# Tuning a helical minibinder against CutA

The target is the divalent-cation tolerance protein CutA from Alphaproteobacteria.

Target sequence: MSYFLVYVTTSSEYEATNIAEVVVKGRQAACANILGKSTSIYNWEGELKTETETVLLLKTTTEKLDPLIKRLKQIHSYECPCIIALGIQQGNADFLNWIAKEVS

Starting design, a 90-residue minibinder: SKAERIFDLQLKARNISAFYRKSLEDEPAVAGVFDKIINNPEITLDQLREHTDALAGLVGTLNAKKQKRLREGVRALGRVARALAAVLAQ

This is the structural model for those sequences.
Amino acid sequence: MSYFLVYVTTSSEYEATNIAEVVVKGRQAACANILGKSTSIYNWEGELKTETETVLLLKTTTEKLDPLIKRLKQIHSYECPCIIALGIQQGNADFLNWIAKEVS
Amino acid sequence: SKAERIFDLQLKARNISAFYRKSLEDEPAVAGVFDKIINNPEITLDQLREHTDALAGLVGTLNAKKQKRLREGVRALGRVARALAAVLAQ
């Protein structure tokens, strides 16, 4: 069983909360952490842009990763949202087992 | 399911509206229309089209930078409305 931490940026805490509630209730993710505001810095059309976003972290399993990403794309306000899955190499086994149970 | 797809599209419209409302919050007429979407979790296709058209009608009242921003939001909501129409037709 492989586990994933899914990193998502959203336009606001409002959006992050709405997404988190949907994907946790739908059992695509076991839980969510909303880390509040982050500063995004990037080049766009020759200008350096600075924007405030909200970071959303989700925890899930290999089996639920594709449905989670699909659902995120369907409800996210951006056309090309940052949705990045990071494999969890190890952790507290009791917590990892809980993740598997909650998304089963 | 069809019901889940409708719910997701309604939620997407609210998320889009909150995103663009934030960057146009100093335009009360624009913010007010976005609020009608944000505060209507069971928004119908007709209501979404009505609010999207109202936002489109406000574009000309804004400076050039804000016009571009609002047009992006209108286009994004238009895509949601077309997707919602397609789901309802099934």

The binder lays its first helix across CutA. At one end, its E4 and D8 form salt bridges with target R71. In the middle, its F7 and L11 cover a patch made of target N18, V22 and I75, while its K12 and N15 hydrogen-bond to the target backbone. Farther along, its A18, F19 and K22 reach the region around target S11, Y14 and Y78. From helix 4, binder K68 and R79 pair with target E45 and E79.

All structures and binding effects here are computational predictions, with no experimental measurement behind them. Each mutant is built from the running best and compared with it. Swaps always name binder residues.

## 1. D8→W/A18→V

D8 pairs with target R71 and touches I75, while A18 rests against target Y14. The mutant is a far poorer predicted binder, with no reliable placement on CutA. Trading a salt bridge for a bulky indole is a plausible cause, though the valine may contribute.

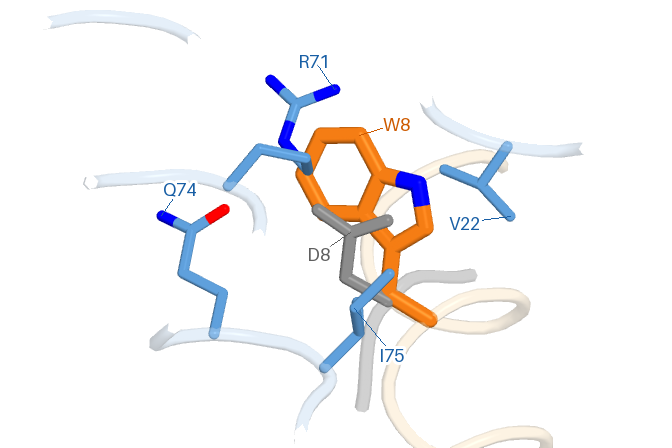
D8→W near target R71, Q74 and I75, with the old side chain gray, the new one orange and target residues blue. The close-ups each come from a single predicted structure, whose polar contacts are dashed; the description keeps to bonds found in a majority of the models.

## 2. L11→Q/N15→Y/F19→W

L11 covers target N18, V22 and I75, N15 hydrogen-bonds to target N18 and the I75 backbone, and F19 touches target S11 and Y78. Together the swaps are predicted to destabilize the complex, and the binder sits differently. Q11 finds no lasting partner, Y15 leans on target I75, and W19 moves onto target N18, I19 and I75. Losing a nonpolar anchor while gaining larger rings may drive the shift.

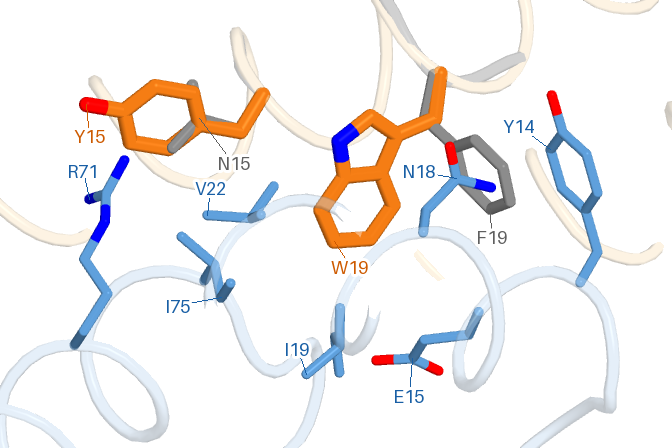
N15→Y/F19→W near target Y14, N18, I19 and I75, with the old binder laid onto the new pose.

## 3. D8→Q/N15→Q/K22→P

These swaps replace D8's salt bridge partner for target R71 with a neutral amide, lengthen N15 beside target N18, and remove the lysine that bonds to the backbone of target S11 and T52. The result is a much poorer predicted binder with no dependable pose. The lost charges could matter, and proline may also distort helix 1.

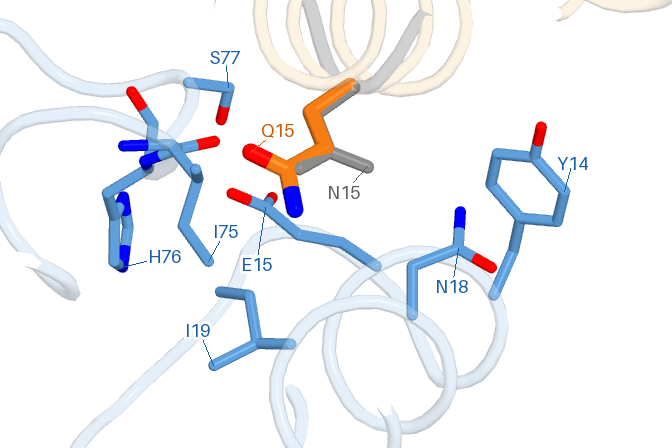
N15→Q near target N18, I75 and S77, with the mutant laid onto the earlier design's pose.

## 4. I16→E/F19→K

I16 lies against target S77, and F19 against target S11 and Y78. Charging both positions is predicted to destabilize the complex severely, leaving its arrangement uncertain. These target residues offer no countercharge, which may make the new groups costly to bury.

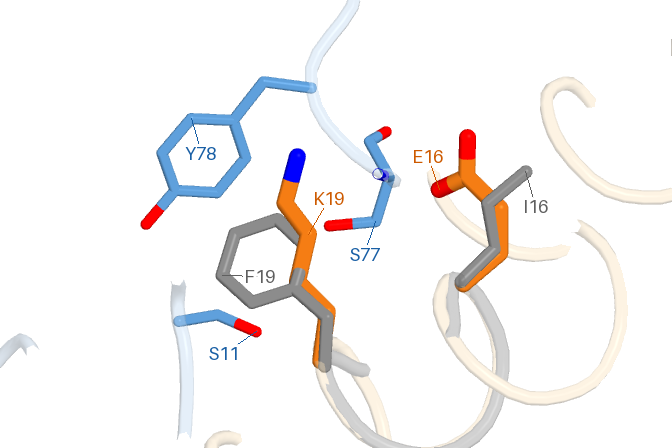
I16→E/F19→K beside target S11, S77 and Y78.

## 5. N15→L/I16→V/I37→V

N15 touches target E15 and S77 and bonds to N18 and the I75 backbone. I16 also meets target S77, while I37 stays clear of CutA. This mutant is a better predicted binder and becomes the running best.

L15 nestles among target Y14, E15, N18 and I19, V16 keeps the old contact, and V37 remains unengaged. Binder D8 also gains a hydrogen bond to target Q74. Nonpolar packing by the leucine probably outweighs the lost hydrogen bonds, although its effect is not isolated.

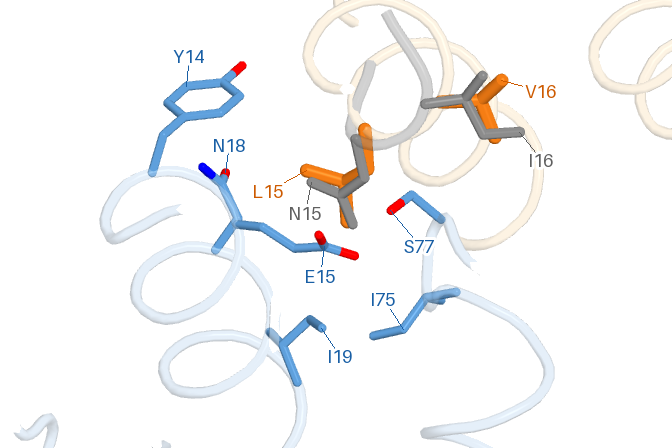
N15→L/I16→V among target Y14, E15, N18, I19 and S77.

## 6. D8→E/L15→Y/A76→V

D8 now engages target R71, Q74 and I75, L15 sits between target Y14 and I19, and A76 has no regular target contact. A far poorer predicted binder results, and it cannot be placed with confidence. Glutamate preserves the charge, so altered reach at position 8 or crowding at 15 may be responsible.

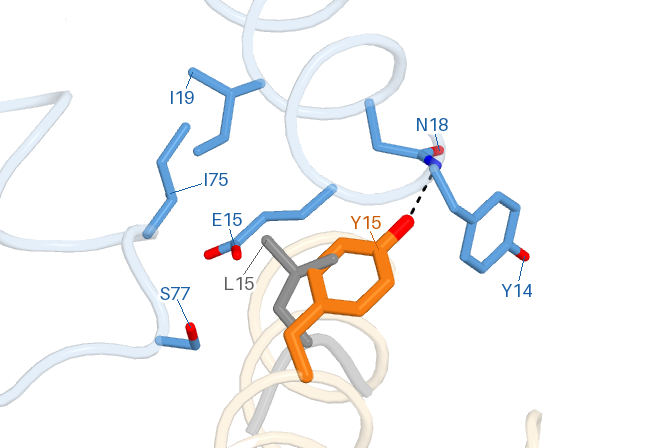
L15→Y near target Y14, E15, N18 and I19.

## 7. E4→A/A18→M/F19→Q

E4 pairs with target R71, A18 meets target Y14, and F19 lies across target S11, S77 and Y78. The combination is predicted to destabilize the complex strongly. M18 still touches target Y14 and Q19 hydrogen-bonds to target S77, but A4 contacts nothing and binder L15 slips off target I19. The missing salt bridge is a likely contributor.

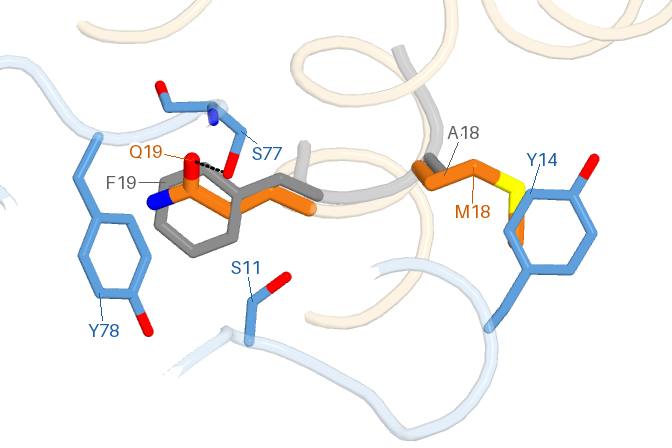
A18→M/F19→Q beside target S11, Y14, S77 and Y78.

## 8. D8→H/L15→H/I38→M

Histidines replace D8, which pairs with target R71, and L15, which packs between target Y14 and I19. I38 only grazes target Y14. The mutant is a much poorer predicted binder. H8 hydrogen-bonds to target R71 and Q74, H15 turns toward target I75 and S77, and M38 settles on target Y14. These contacts apparently cannot make up for the salt bridge and the leucine's packing.

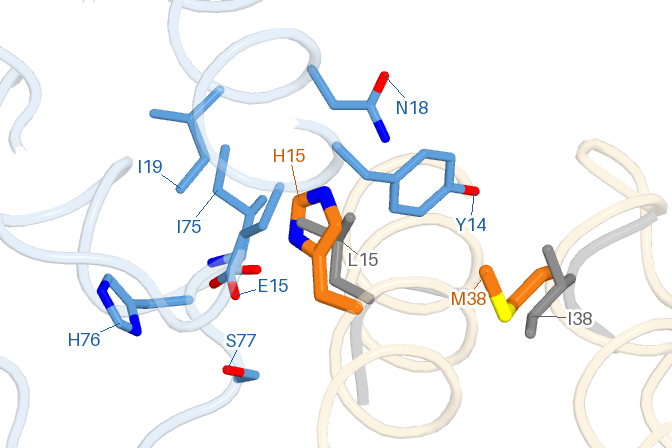
L15→H/I38→M near target Y14, N18, I75 and S77.

## 9. E4→T/K68→R/R79→Y

The three original residues form salt bridges with target R71, E45 and E79, respectively. Replacing them is predicted to destabilize the complex. T4 only brushes target R71, and neither R68 nor Y79 holds a partner. The lost ion pairs probably explain the decline, and R68 shows that keeping a charge need not keep its contact.

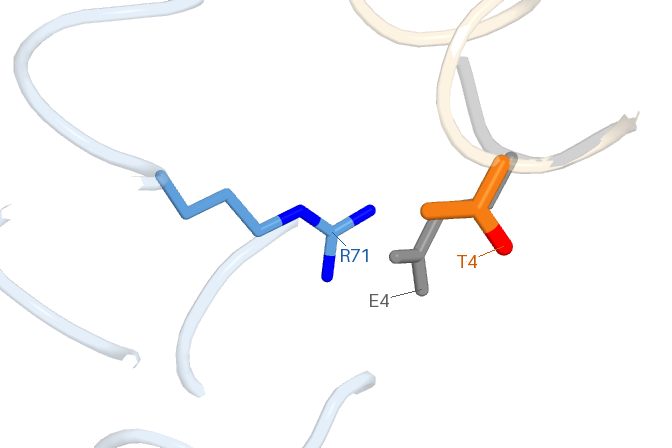
E4→T beside target R71.

## 10. E4→R/K12→R/R14→Q

E4 pairs with target R71, K12 touches target I75 and bonds to the H76 backbone, and R14 hydrogen-bonds to target Y14. These swaps yield a far poorer predicted binder. R12 keeps those contacts and adds a salt bridge to target E79, but Q14 loses its partner and R4 brings positive charge next to target R71. That repulsion likely helps outweigh the gain.

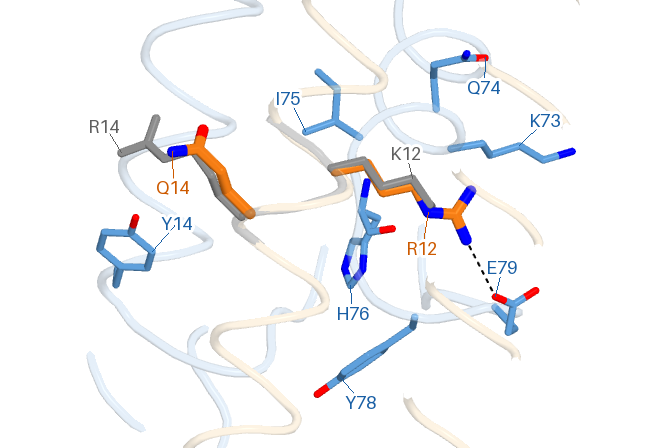
K12→R/R14→Q near target Y14, I75, H76 and E79.

## 11. R14→F/L15→F

R14 bonds to target Y14, which L15 also touches along with target E15, N18 and I19. The paired phenylalanines are predicted to destabilize the complex greatly, and no trustworthy pose emerges. As with tyrosine and histidine, a rigid ring may fit position 15 badly, though the lost hydrogen bond could also count.

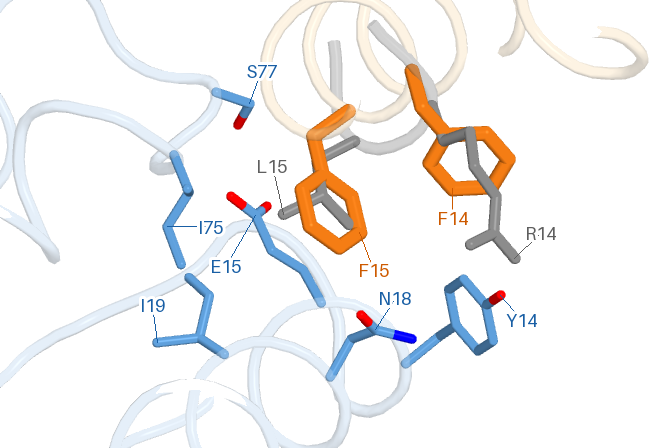
R14→F/L15→F near target Y14, E15, N18 and I19.

## 12. E4→D/L11→Y

E4 reaches target R71, and L11 sits on target N18, V22 and I75. Here the mutant is a much poorer predicted binder whose position is unresolved. Aspartate may be too short for the salt bridge, or tyrosine too large for the patch.

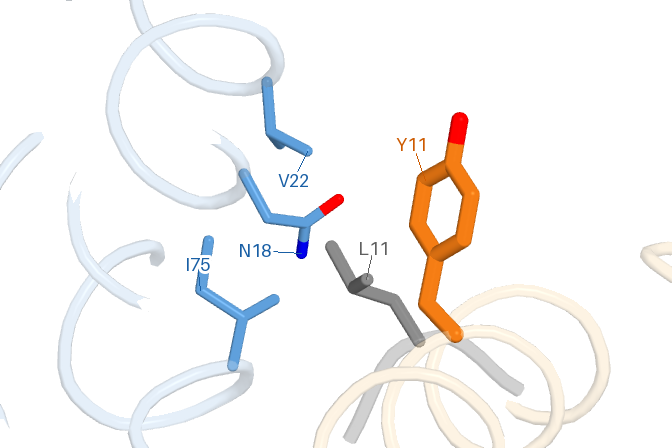
L11→Y beside target N18, V22 and I75.

## 13. L9→N/F19→N

L9 makes no consistent contact, while F19 spans target S11, S77 and Y78. The two asparagines are predicted to stabilize the complex, and both carry forward in the new running best.

N9 hydrogen-bonds to target Q74 as binder D8 gives up that bond. N19 touches target S11 and bonds to S77. Small amides seem to suit these polar edges, but neither swap can take the credit alone. Q19 made a similar bond in mutant 7, so that bond is no guarantee of a gain.

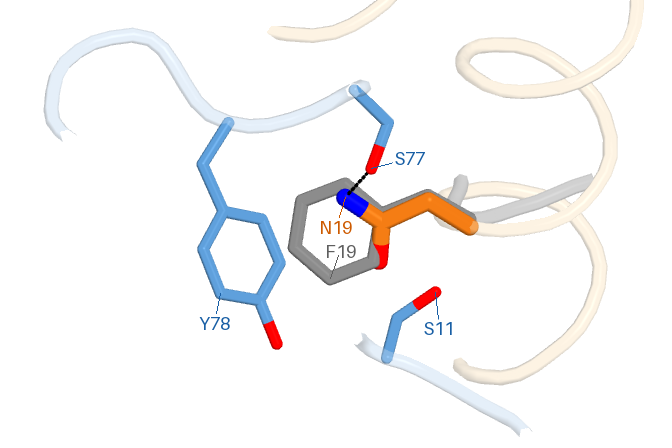
F19→N beside target S11, S77 and Y78.

## 14. L24→F/E72→R

Neither L24 nor E72 regularly touches CutA. Predicted binding is about unchanged, so the running best stands. F24 stays off the target, while R72 lies against target W44 and pairs with E45. The new contacts bring no clear benefit, perhaps because binder K68 already pairs with that glutamate.

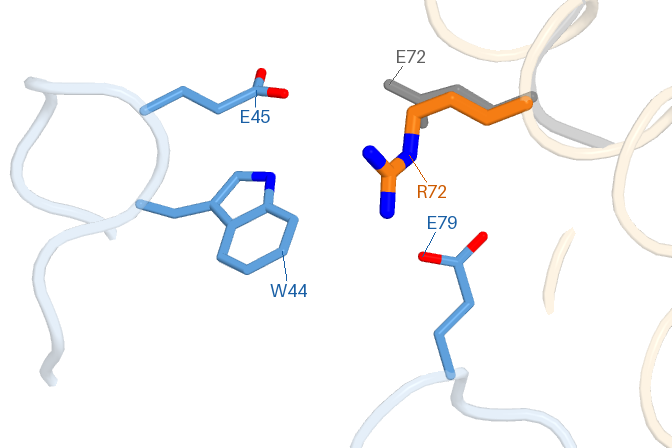
E72→R near target W44, E45 and E79.

## 15. L24→F/T52→I

Binder L24 and T52 both lack steady contact with the target. The swaps are predicted to leave the complex about as stable as before, and they are not kept. Neither new side chain engages CutA. Binder N19 loses its hydrogen bond to target S77, suggesting that this bond contributes little by itself.

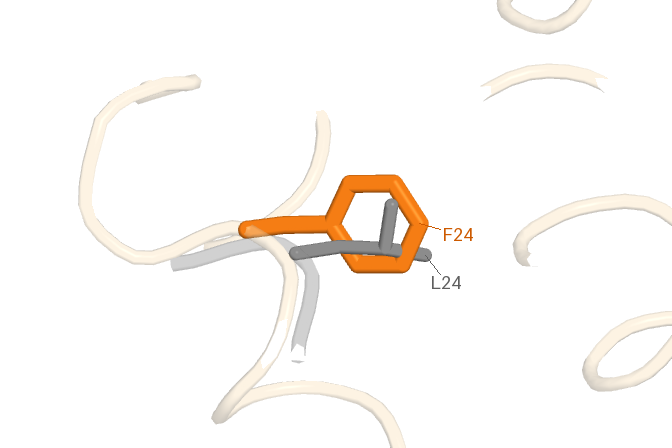
L24→F, with no target residue close enough to be drawn.

## 16. D8→N/R79→K

D8 pairs with target R71 and touches Q74 and I75, while R79 both packs and pairs with target E79. This mutant is a poorer predicted binder. K79 keeps its salt bridge without the packing, and N8 offers target R71 a hydrogen bond in place of an ion pair. Since asparagine closely matches aspartate in shape, the missing charge is a likely cause.

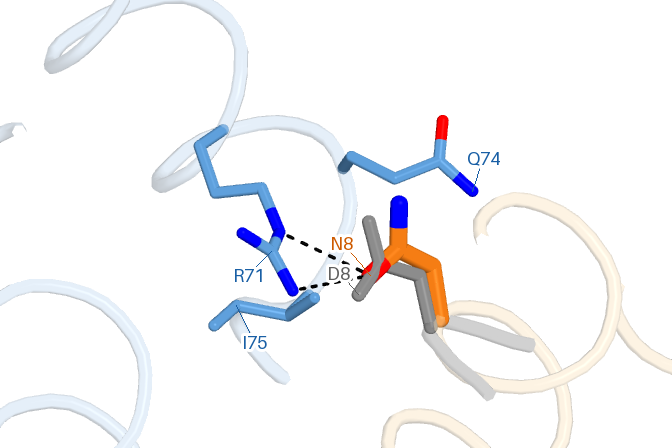
D8→N beside target R71, Q74 and I75.

## 17. A3→E/L24→F/E72→R

A3, L24 and E72 have no persistent target partners. The mutant is a comparable predicted binder and does not replace the running best. R72 again meets target W44 and E45, while E3 and F24 stay unengaged, echoing mutant 14.

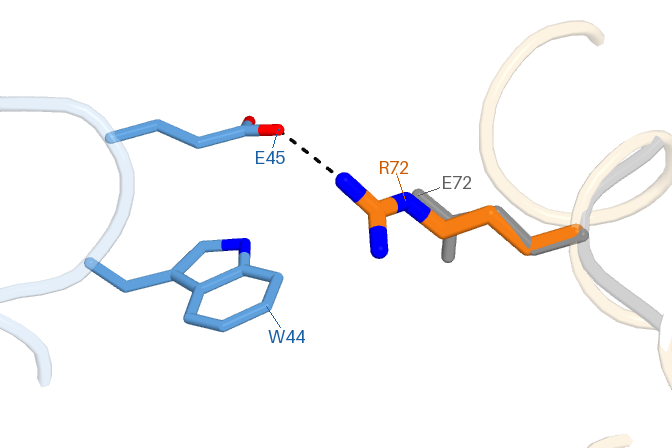
E72→R beside target W44 and E45.

## The final design

Mutant 13 is the best overall and a far better predicted binder than the start, with a confidently modelled interface. It carries L9→N/N15→L/I16→V/F19→N/I37→V.

Final sequence: SKAERIFDNQLKARLVSANYRKSLEDEPAVAGVFDKVINNPEITLDQLREHTDALAGLVGTLNAKKQKRLREGVRALGRVARALAAVLAQ

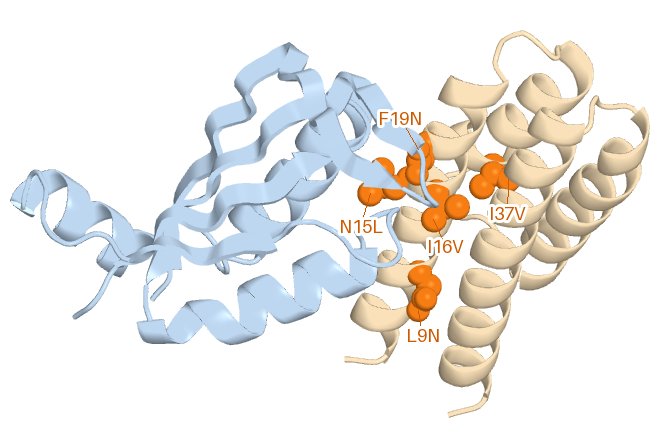
The final complex, with the target pale blue, the binder pale orange and side chains that differ from the start as orange spheres.

## What CutA wants from a binder

The predictions favor a helix with a nonpolar center and polar edges, though combined swaps make each position's role an inference. Binder F7 and L11 cover target V22 and its neighbors, and L15 packs between target Y14 and I19. Acidic E4 and D8 face target R71, and every mutant altering either is a poorer predicted binder.

Around this core, the models favor small amides at binder positions 9 and 19, a compact valine at 16, and basic residues at 12, 14 and 22 for hydrogen bonding. Binder K68 and R79 complement target E45 and E79.

The predictions argue against rings at binder positions 8, 11 and 15, positive charge beside target R71, charges at 16 and 19, and proline in helix 1. An extra salt bridge to target E45 offers no clear predicted gain.